A nanobody against small ribosomal subunit protein bS16

The target was bS16, a protein of the small subunit of the bacterial ribosome. The site lay along one of its beta strands and took in the preceding loop, neighbouring helices and part of the C-terminal tail.

Target sequence: MVRIRLRRVGAKKKPSYRIVVAPKEAPRDGRFIEILGYYNPRTEPETVEVKLDRAAYWLSVGAQPSEPVARMFRRLNLLDENGRPIPLSQDNAETQSNGDASAVSASAA

Starting nanobody: DVQLVESGGGLVQPGGSLRLSCAASGFTVIDYAMGWFRQAPGKEREFIGAITGRERTLFYAVSEWGRFTISRDNSKNTLYLQMNSLRPEDTAVYYCAASERDPKINAEDWDYWGQGTLVTVSS

Computed backbone of the complex, before any changes:
Amino acid sequence: MVRIRLRRVGAKKKPSYRIVVAPKEAPRDGRFIEILGYYNPRTEPETVEVKLDRAAYWLSVGAQPSEPVARMFRRLNLLDENGRPIPLSQDNAETQSNGDASAVSASAA
Amino acid sequence: DVQLVESGGGLVQPGGSLRLSCAASGFTVIDYAMGWFRQAPGKEREFIGAITGRERTLFYAVSEWGRFTISRDNSKNTLYLQMNSLRPEDTAVYYCAASERDPKINAEDWDYWGQGTLVTVSS
């Protein structure tokens, strides 16, 4: 099982966070499988960065987000209002026109 | 010749919604970081958020979360900003921007800019 959680980085008095996928058993200090993004509470305004397609993939395979990550993901439309993964391959609101993405790829060939 | 053209601004009541569009030409939006900024009277330009890359890396200023949604239609080479639950403090000129590099919160790091579209939220 894997989890998606915030991992603190940076100086002890200037925390910032990576959003990481890690094994359930992994200690907080170390091993992670993939970095999905970054949360910086020190910028004004605070900023968050998320690789949407990678986050959606891990959610689709059952990765369990921590509560702070789940809040972020609901606001980003990676989770629905009930906290369930949106069951799309790479489609969120912008890719409801799947044919356009395919057509662009085909026309480039 | 790179060009960004915003549209969709206007006068709206508090609690209302608007969708801004940014039509891009001279480049393909999927190859660039595409972002929205706004500038309220007497303030500096403020970063709202950006979208970039084929994997759609999304980068938001947290203060606008839940009300504003950035999306991109690659077939129309267009960036969107959906704004909901608008407040009088959202009154500003909204700018579309593009960058060849990763998105940054500082306006000076962006390469191309639209002319801006005025959004007024007033009763």

Residues are numbered sequentially along each chain, not by an antibody scheme. Every structure and every verdict on binding came from computation, and none was measured.

At the start, the binder's CDR2 and adjoining framework ran alongside the target strand. Its Glu55, Arg56, Leu58, Tyr60 and Val62 made backbone-to-backbone hydrogen bonds with the target's Asp53, Leu52, Val50, Val48 and Glu46, respectively, while its Trp65 lay against target Val48, Met72 and Arg75. Each trial mutated the best design so far, the incumbent, and was compared with it.

The first trial, I105F in CDR3, was predicted to weaken binding. The binder's Ile105 had rested against Thr43 in the target loop. The variant could not be placed reliably on the target, so no contacts explained the loss, and the starting design remained the incumbent.

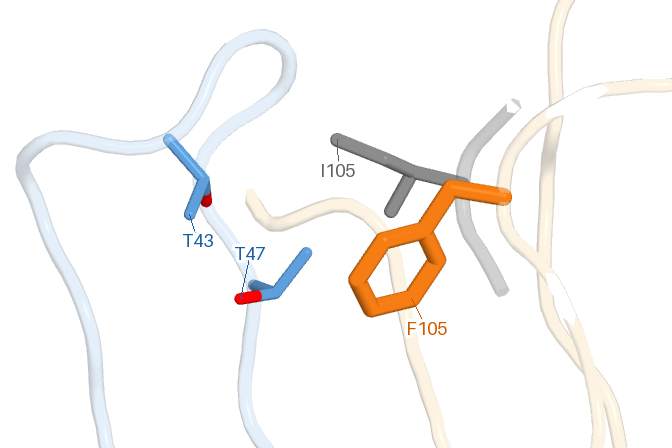
I105F beside target Thr43 and Thr47, with the old side chain in gray, the new one in orange and target residues in blue. Each close-up shows one of several predicted models, with close polar atoms joined by dashes; the description keeps to bonds found in a majority of the models.

R54Y, in CDR2, left predicted binding about the same and was not kept. Arginine and tyrosine alike only grazed the target's Asp53, which suggested that the binder's positive charge here contributed little.

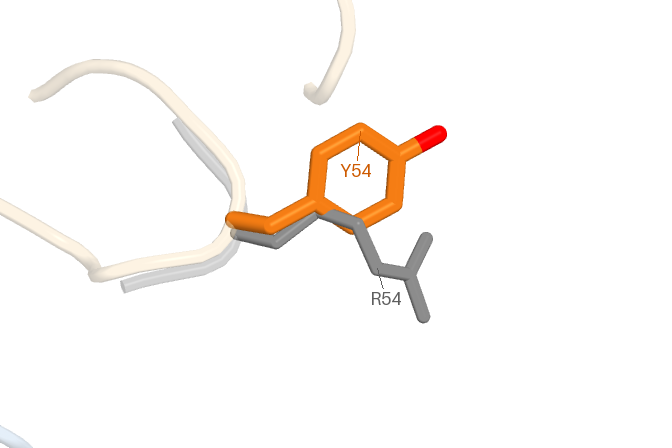
R54Y, with the old binder laid onto the new pose and no target residue near enough to draw.

The pair R56G/I105K came out behind in the prediction. Besides its backbone bond, the binder's Arg56 had formed a salt bridge with target Asp53, hydrogen-bonded to the backbone of Gln90 and pressed against Leu52, Asp53 and Gln90. Glycine has no side chain to do such work, but the variant's placement was uncertain, and the lysine at 105 may have shared the blame.

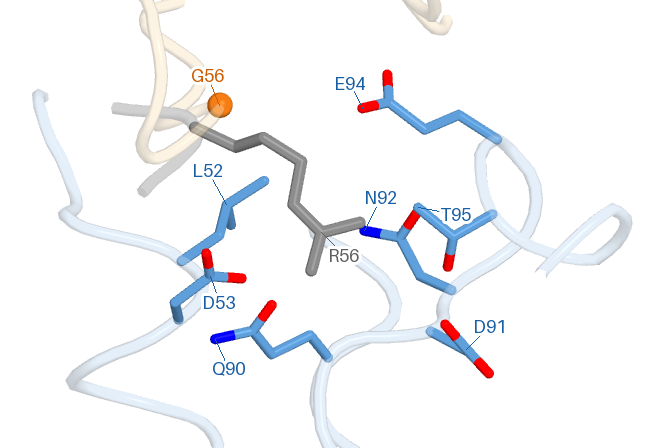
R56G, overlaid on the earlier pose, near target Leu52, Asp53 and Gln90.

With R56Y alone, predicted binding was weaker. No dependable model of the complex emerged. Tyrosine retains bulk but cannot form a salt bridge with the target's Asp53, so the position probably needed arginine's charge or hydrogen bonding as well as its size.

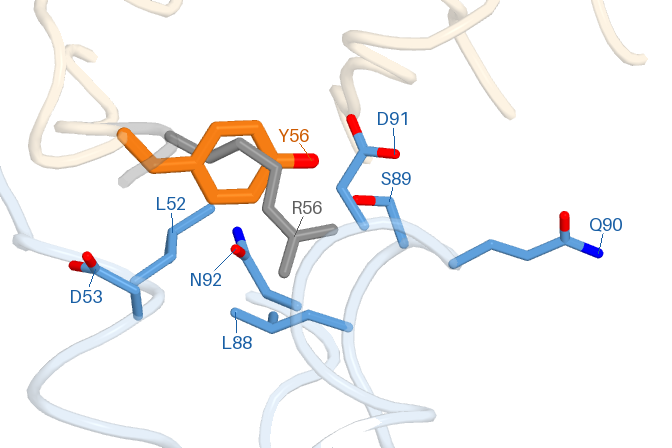
R56Y among target Leu52, Asp53 and the tail from Leu88 to Asn92.

For R56S/F59H, both in CDR2, the predicted effect was negative. Serine removed the charge facing target Asp53, while histidine replaced a phenyl ring that had lain against target Glu49. The new contacts could not be established, nor the two effects separated.

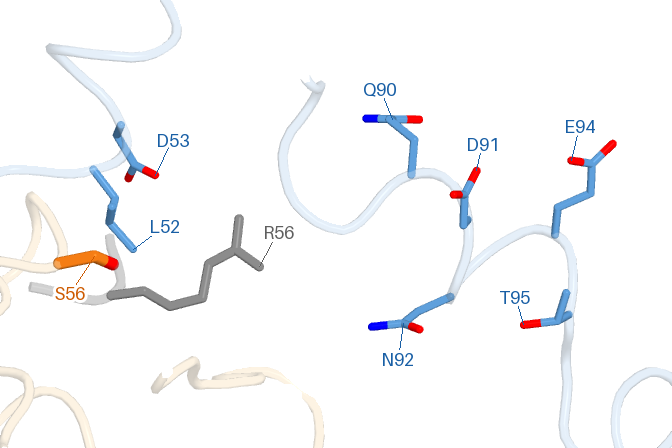
R56S with target Leu52, Asp53, Gln90 and nearby tail residues.

A33S/I105Y came out level with the incumbent in the prediction and was set aside. Binder position 33, in CDR1, had no consistent contact before or after, and Tyr105 leaned on target Thr43 as isoleucine had. Elsewhere, the binder's Glu55 lost its backbone bond to target Asp53, and its Arg56 stopped packing against target Leu52. The contacts did not explain why this pair was tolerated when phenylalanine at 105 was not.

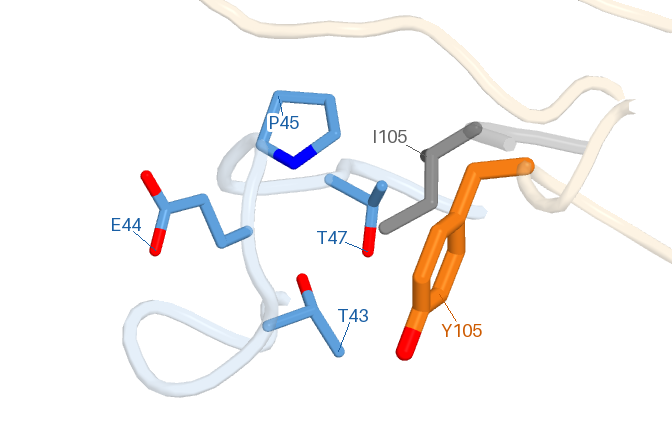
I105Y beside target Thr43, Glu44, Pro45 and Thr47.

E55T/L58Y was predicted to weaken binding. Both binder positions belonged to the paired backbone, with Glu55 also touching target Arg54 and Leu58 touching target Leu52. A tyrosine may have been too large so close to the target strand, but the variant had no trustworthy pose and neither mutation was tried alone.

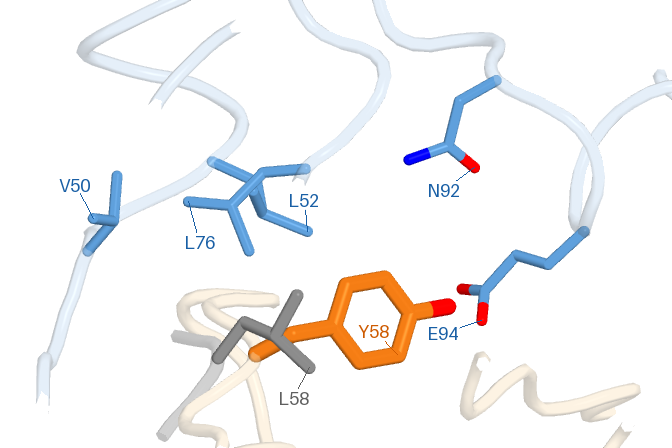
L58Y, overlaid on the earlier pose, near target Val50, Leu52 and Leu76.

T57D, in CDR2, also fell behind in the prediction. The binder's Thr57 had sat against the target's Glu49. Aspartate would bring one negative charge close to another, making repulsion a reasonable inference, although the complex was too uncertain to show it.

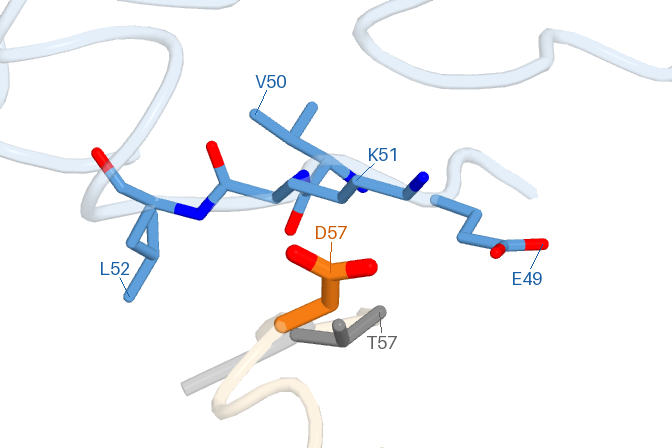
T57D, overlaid on the earlier pose, opposite target Glu49, Val50, Lys51 and Leu52.

Predicted binding was weaker with T57Y as well, again without a reliable placement. Charge could not account for this result. Taken together, the two replacements suggested that a small, neutral, beta-branched residue suited the position beside target Glu49, perhaps because such residues favor an extended backbone.

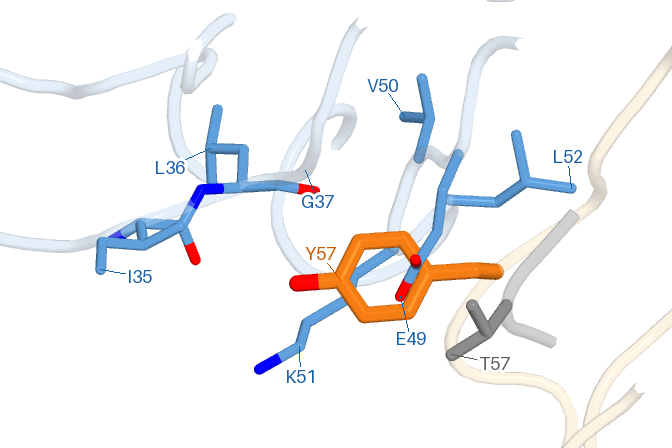
T57Y, overlaid on the earlier pose, with target Ile35 to Gly37 and Glu49 to Leu52.

The combination R56Y/I105N had a negative predicted effect. It replaced the binder's partners for target Asp53 and Thr43, and left the binding geometry unresolved. Since R56Y had already fallen behind alone, the trial showed only that asparagine at 105 did not rescue it.

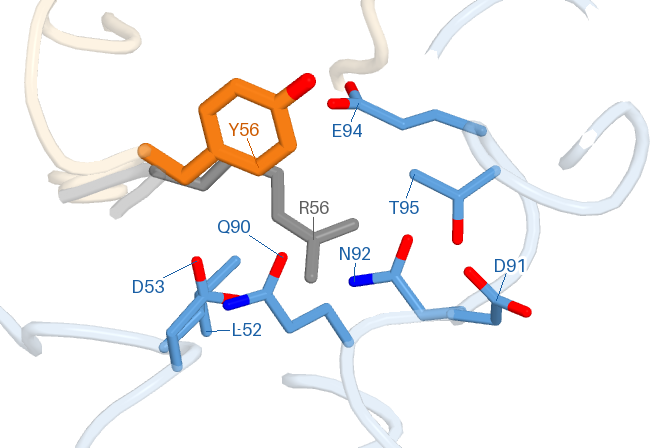
R56Y, overlaid on the earlier pose, near target Leu52, Asp53 and Gln90.

Y32L, in CDR1, made no appreciable difference to predicted binding. Neither side chain held a lasting contact with the target, consistent with a position outside the interface. The starting design was still the incumbent.

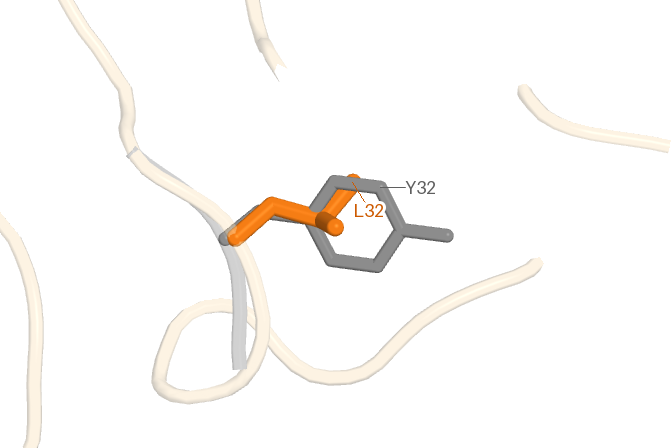
Y32L, with the old binder laid onto the new pose and no target residue within drawing range.

I30R, also in CDR1, was predicted to strengthen binding. Isoleucine had made no stable contact, whereas arginine lay against Asn92 in the target's tail and hydrogen-bonded to it. The binder's Arg56 and framework Arg72 both gained contact with target Asp91, the latter through a salt bridge. A long, positive side chain apparently helped to engage this acidic, polar stretch. The variant became the incumbent.

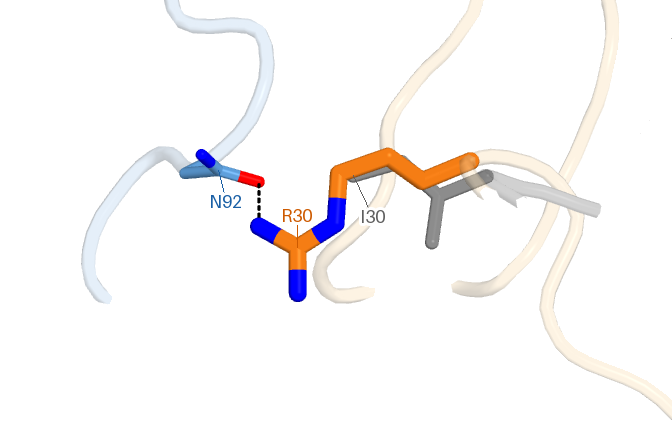
I30R beside target Asn92.

On that background, F59R came out ahead in the prediction. The binder's Phe59 had covered target Thr47 and Glu49. Arginine preserved both contacts and added a salt bridge to Glu49, probably suiting the site because it combines a hydrocarbon stem with a charged tip. Some packing was lost, between binder Arg56 and target Asp53 and between binder Arg72 and target Asp91. F59R was nevertheless carried forward with I30R.

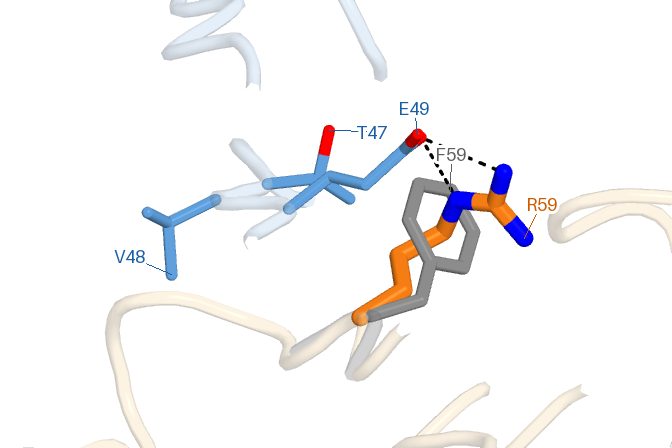
F59R opposite target Thr47, Val48 and Glu49.

R59Y gave weaker predicted binding than the new incumbent. Tyrosine still touched the target's Glu49, but the salt bridge and the contact with Thr47 were gone. Binder Trp65 also lost a hydrogen bond to target Arg75, and binder Asn74 and Ile105 lost their packing against target Asp91 and Thr43, respectively. An aromatic ring, even with a hydroxyl, seemed a poor substitute for the positive charge.

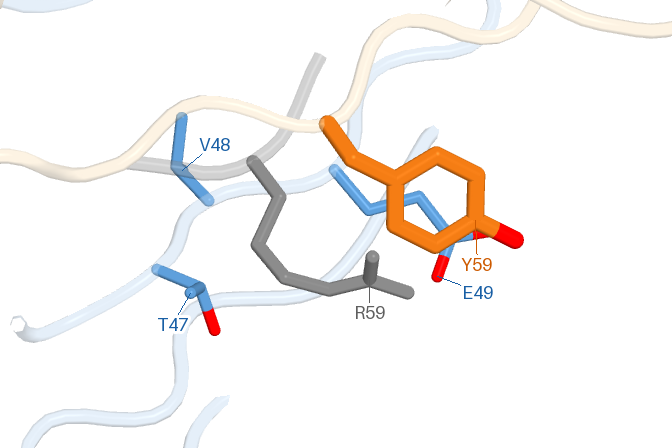
R59Y opposite target Thr47, Val48 and Glu49.

With R59F/D102N, predicted binding was far weaker. Restoring phenylalanine removed the charge that had paired with target Glu49, while the binder's Asp102, in CDR3, had shown no regular contact with the target. The drop exceeded the earlier gain from F59R, hinting at an indirect cost of D102N, but no reliable structure was available to support that reading.

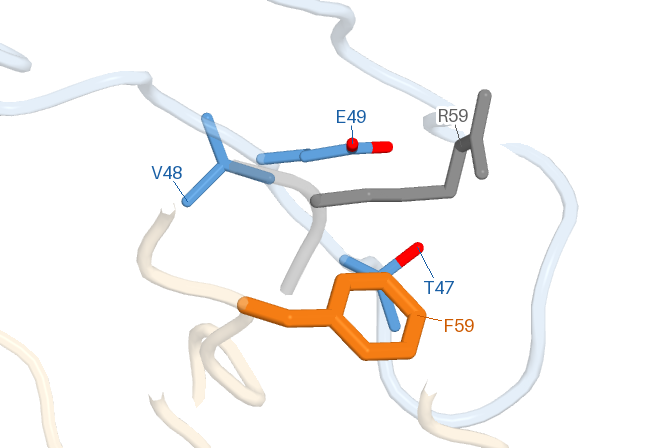
R59F beside target Thr47, Val48 and Glu49.

L58M/R59N came out far behind in the prediction. Asparagine is short and neutral, and could not reproduce the salt bridge to target Glu49. Methionine put a more flexible chain where leucine had met target Leu52. With the pose undetermined, the loss could not be divided between them, and the incumbent kept Arg59.

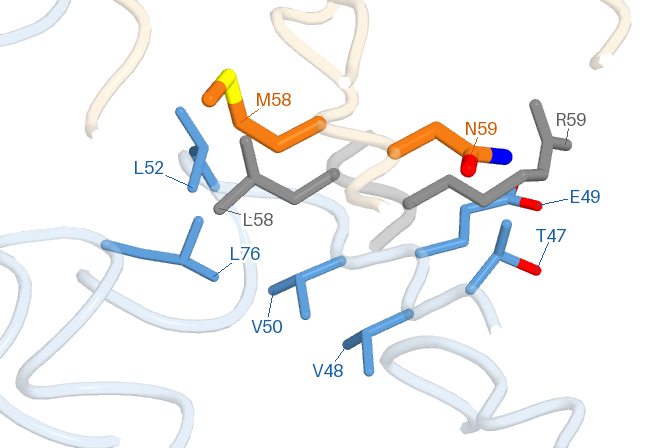
L58M/R59N with target Thr47 to Val50, Leu52 and Leu76.

For E55D/L58V, the predicted effect was large and positive. The binder's Asp55 kept the backbone bond to target Asp53, added one to Leu52, and lay against Lys51 where glutamate had touched Arg54. Its Val58 kept the backbone bond to target Val50 and now nestled against both Val50 and Leu52. Further contacts appeared from binder Arg30, Thr57 and Asn74 to target Ala93, Lys51 and Asn92, respectively. Each mutation shortened a side chain while preserving its character, which may have let the two backbones fit more closely. Neither could be credited separately, and both passed into the incumbent, despite the loss of the hydrogen bond from binder Trp65 to target Arg75.

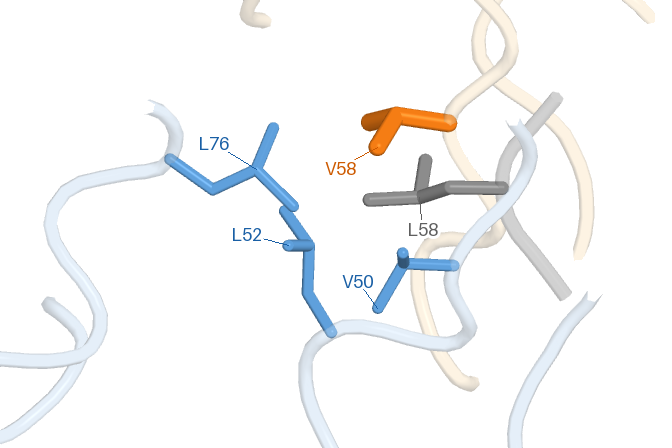
L58V beside target Val50, Leu52 and Leu76.

T57E was predicted to weaken binding and was discarded. Like threonine, glutamate touched the target's Glu49 and Lys51, but it placed its negative charge close to that of Glu49. The binder's Asn74 also lost contact with target Asn92. The nearby lysine apparently did not offset the repulsion, in keeping with the result for aspartate at this position.

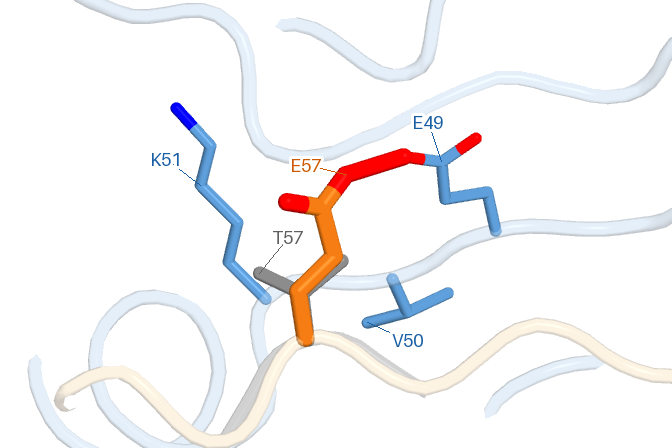
T57E opposite target Glu49, Val50 and Lys51.

The best design overall was I30R/E55D/L58V/F59R. Its predicted binding was far stronger than that of the starting nanobody, and its interface was modelled with confidence.

Final sequence: DVQLVESGGGLVQPGGSLRLSCAASGFTVRDYAMGWFRQAPGKEREFIGAITGRDRTVRYAVSEWGRFTISRDNSKNTLYLQMNSLRPEDTAVYYCAASERDPKINAEDWDYWGQGTLVTVSS

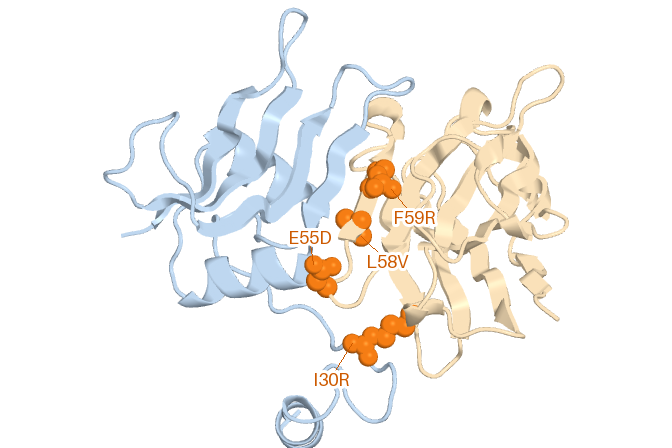
The whole final complex, with the target in pale blue, the binder in pale orange and the side chains of I30R/E55D/L58V/F59R as orange spheres.

Against this target, the predictions favored a binder whose residues 55 to 62 paired, backbone to backbone, with the target from Glu46 to Asp53. Hydrophobic contacts supported that pairing: binder Val58 met target Val50 and Leu52, binder Tyr60 met Leu76, and binder Trp65 met Val48, Met72, Arg75 and Leu76. The two aromatic residues were never varied. At binder positions 55 and 58, the compact pair of aspartate and valine did best, whereas combinations with tyrosine or methionine at 58 fell behind.

The predictions also favored positive side chains facing the target's acidic residues. In the final model, binder Arg56 formed a salt bridge with target Asp53, and binder Arg59 with Glu49. At the target's tail, binder Arg30 paired with Asp91 and Glu94, assisted by the binder's Arg72 and Asn74. Binder position 57, beside target Glu49, was best left as a small, neutral threonine. The changes to avoid, by these predictions, were an acid or a bulky ring at 57, the loss of arginine at 56 or 59, and phenylalanine at 105, where isoleucine sufficed. The mutations tried at binder positions 32, 33 and 54, which made little or no contact, offered no predicted gain.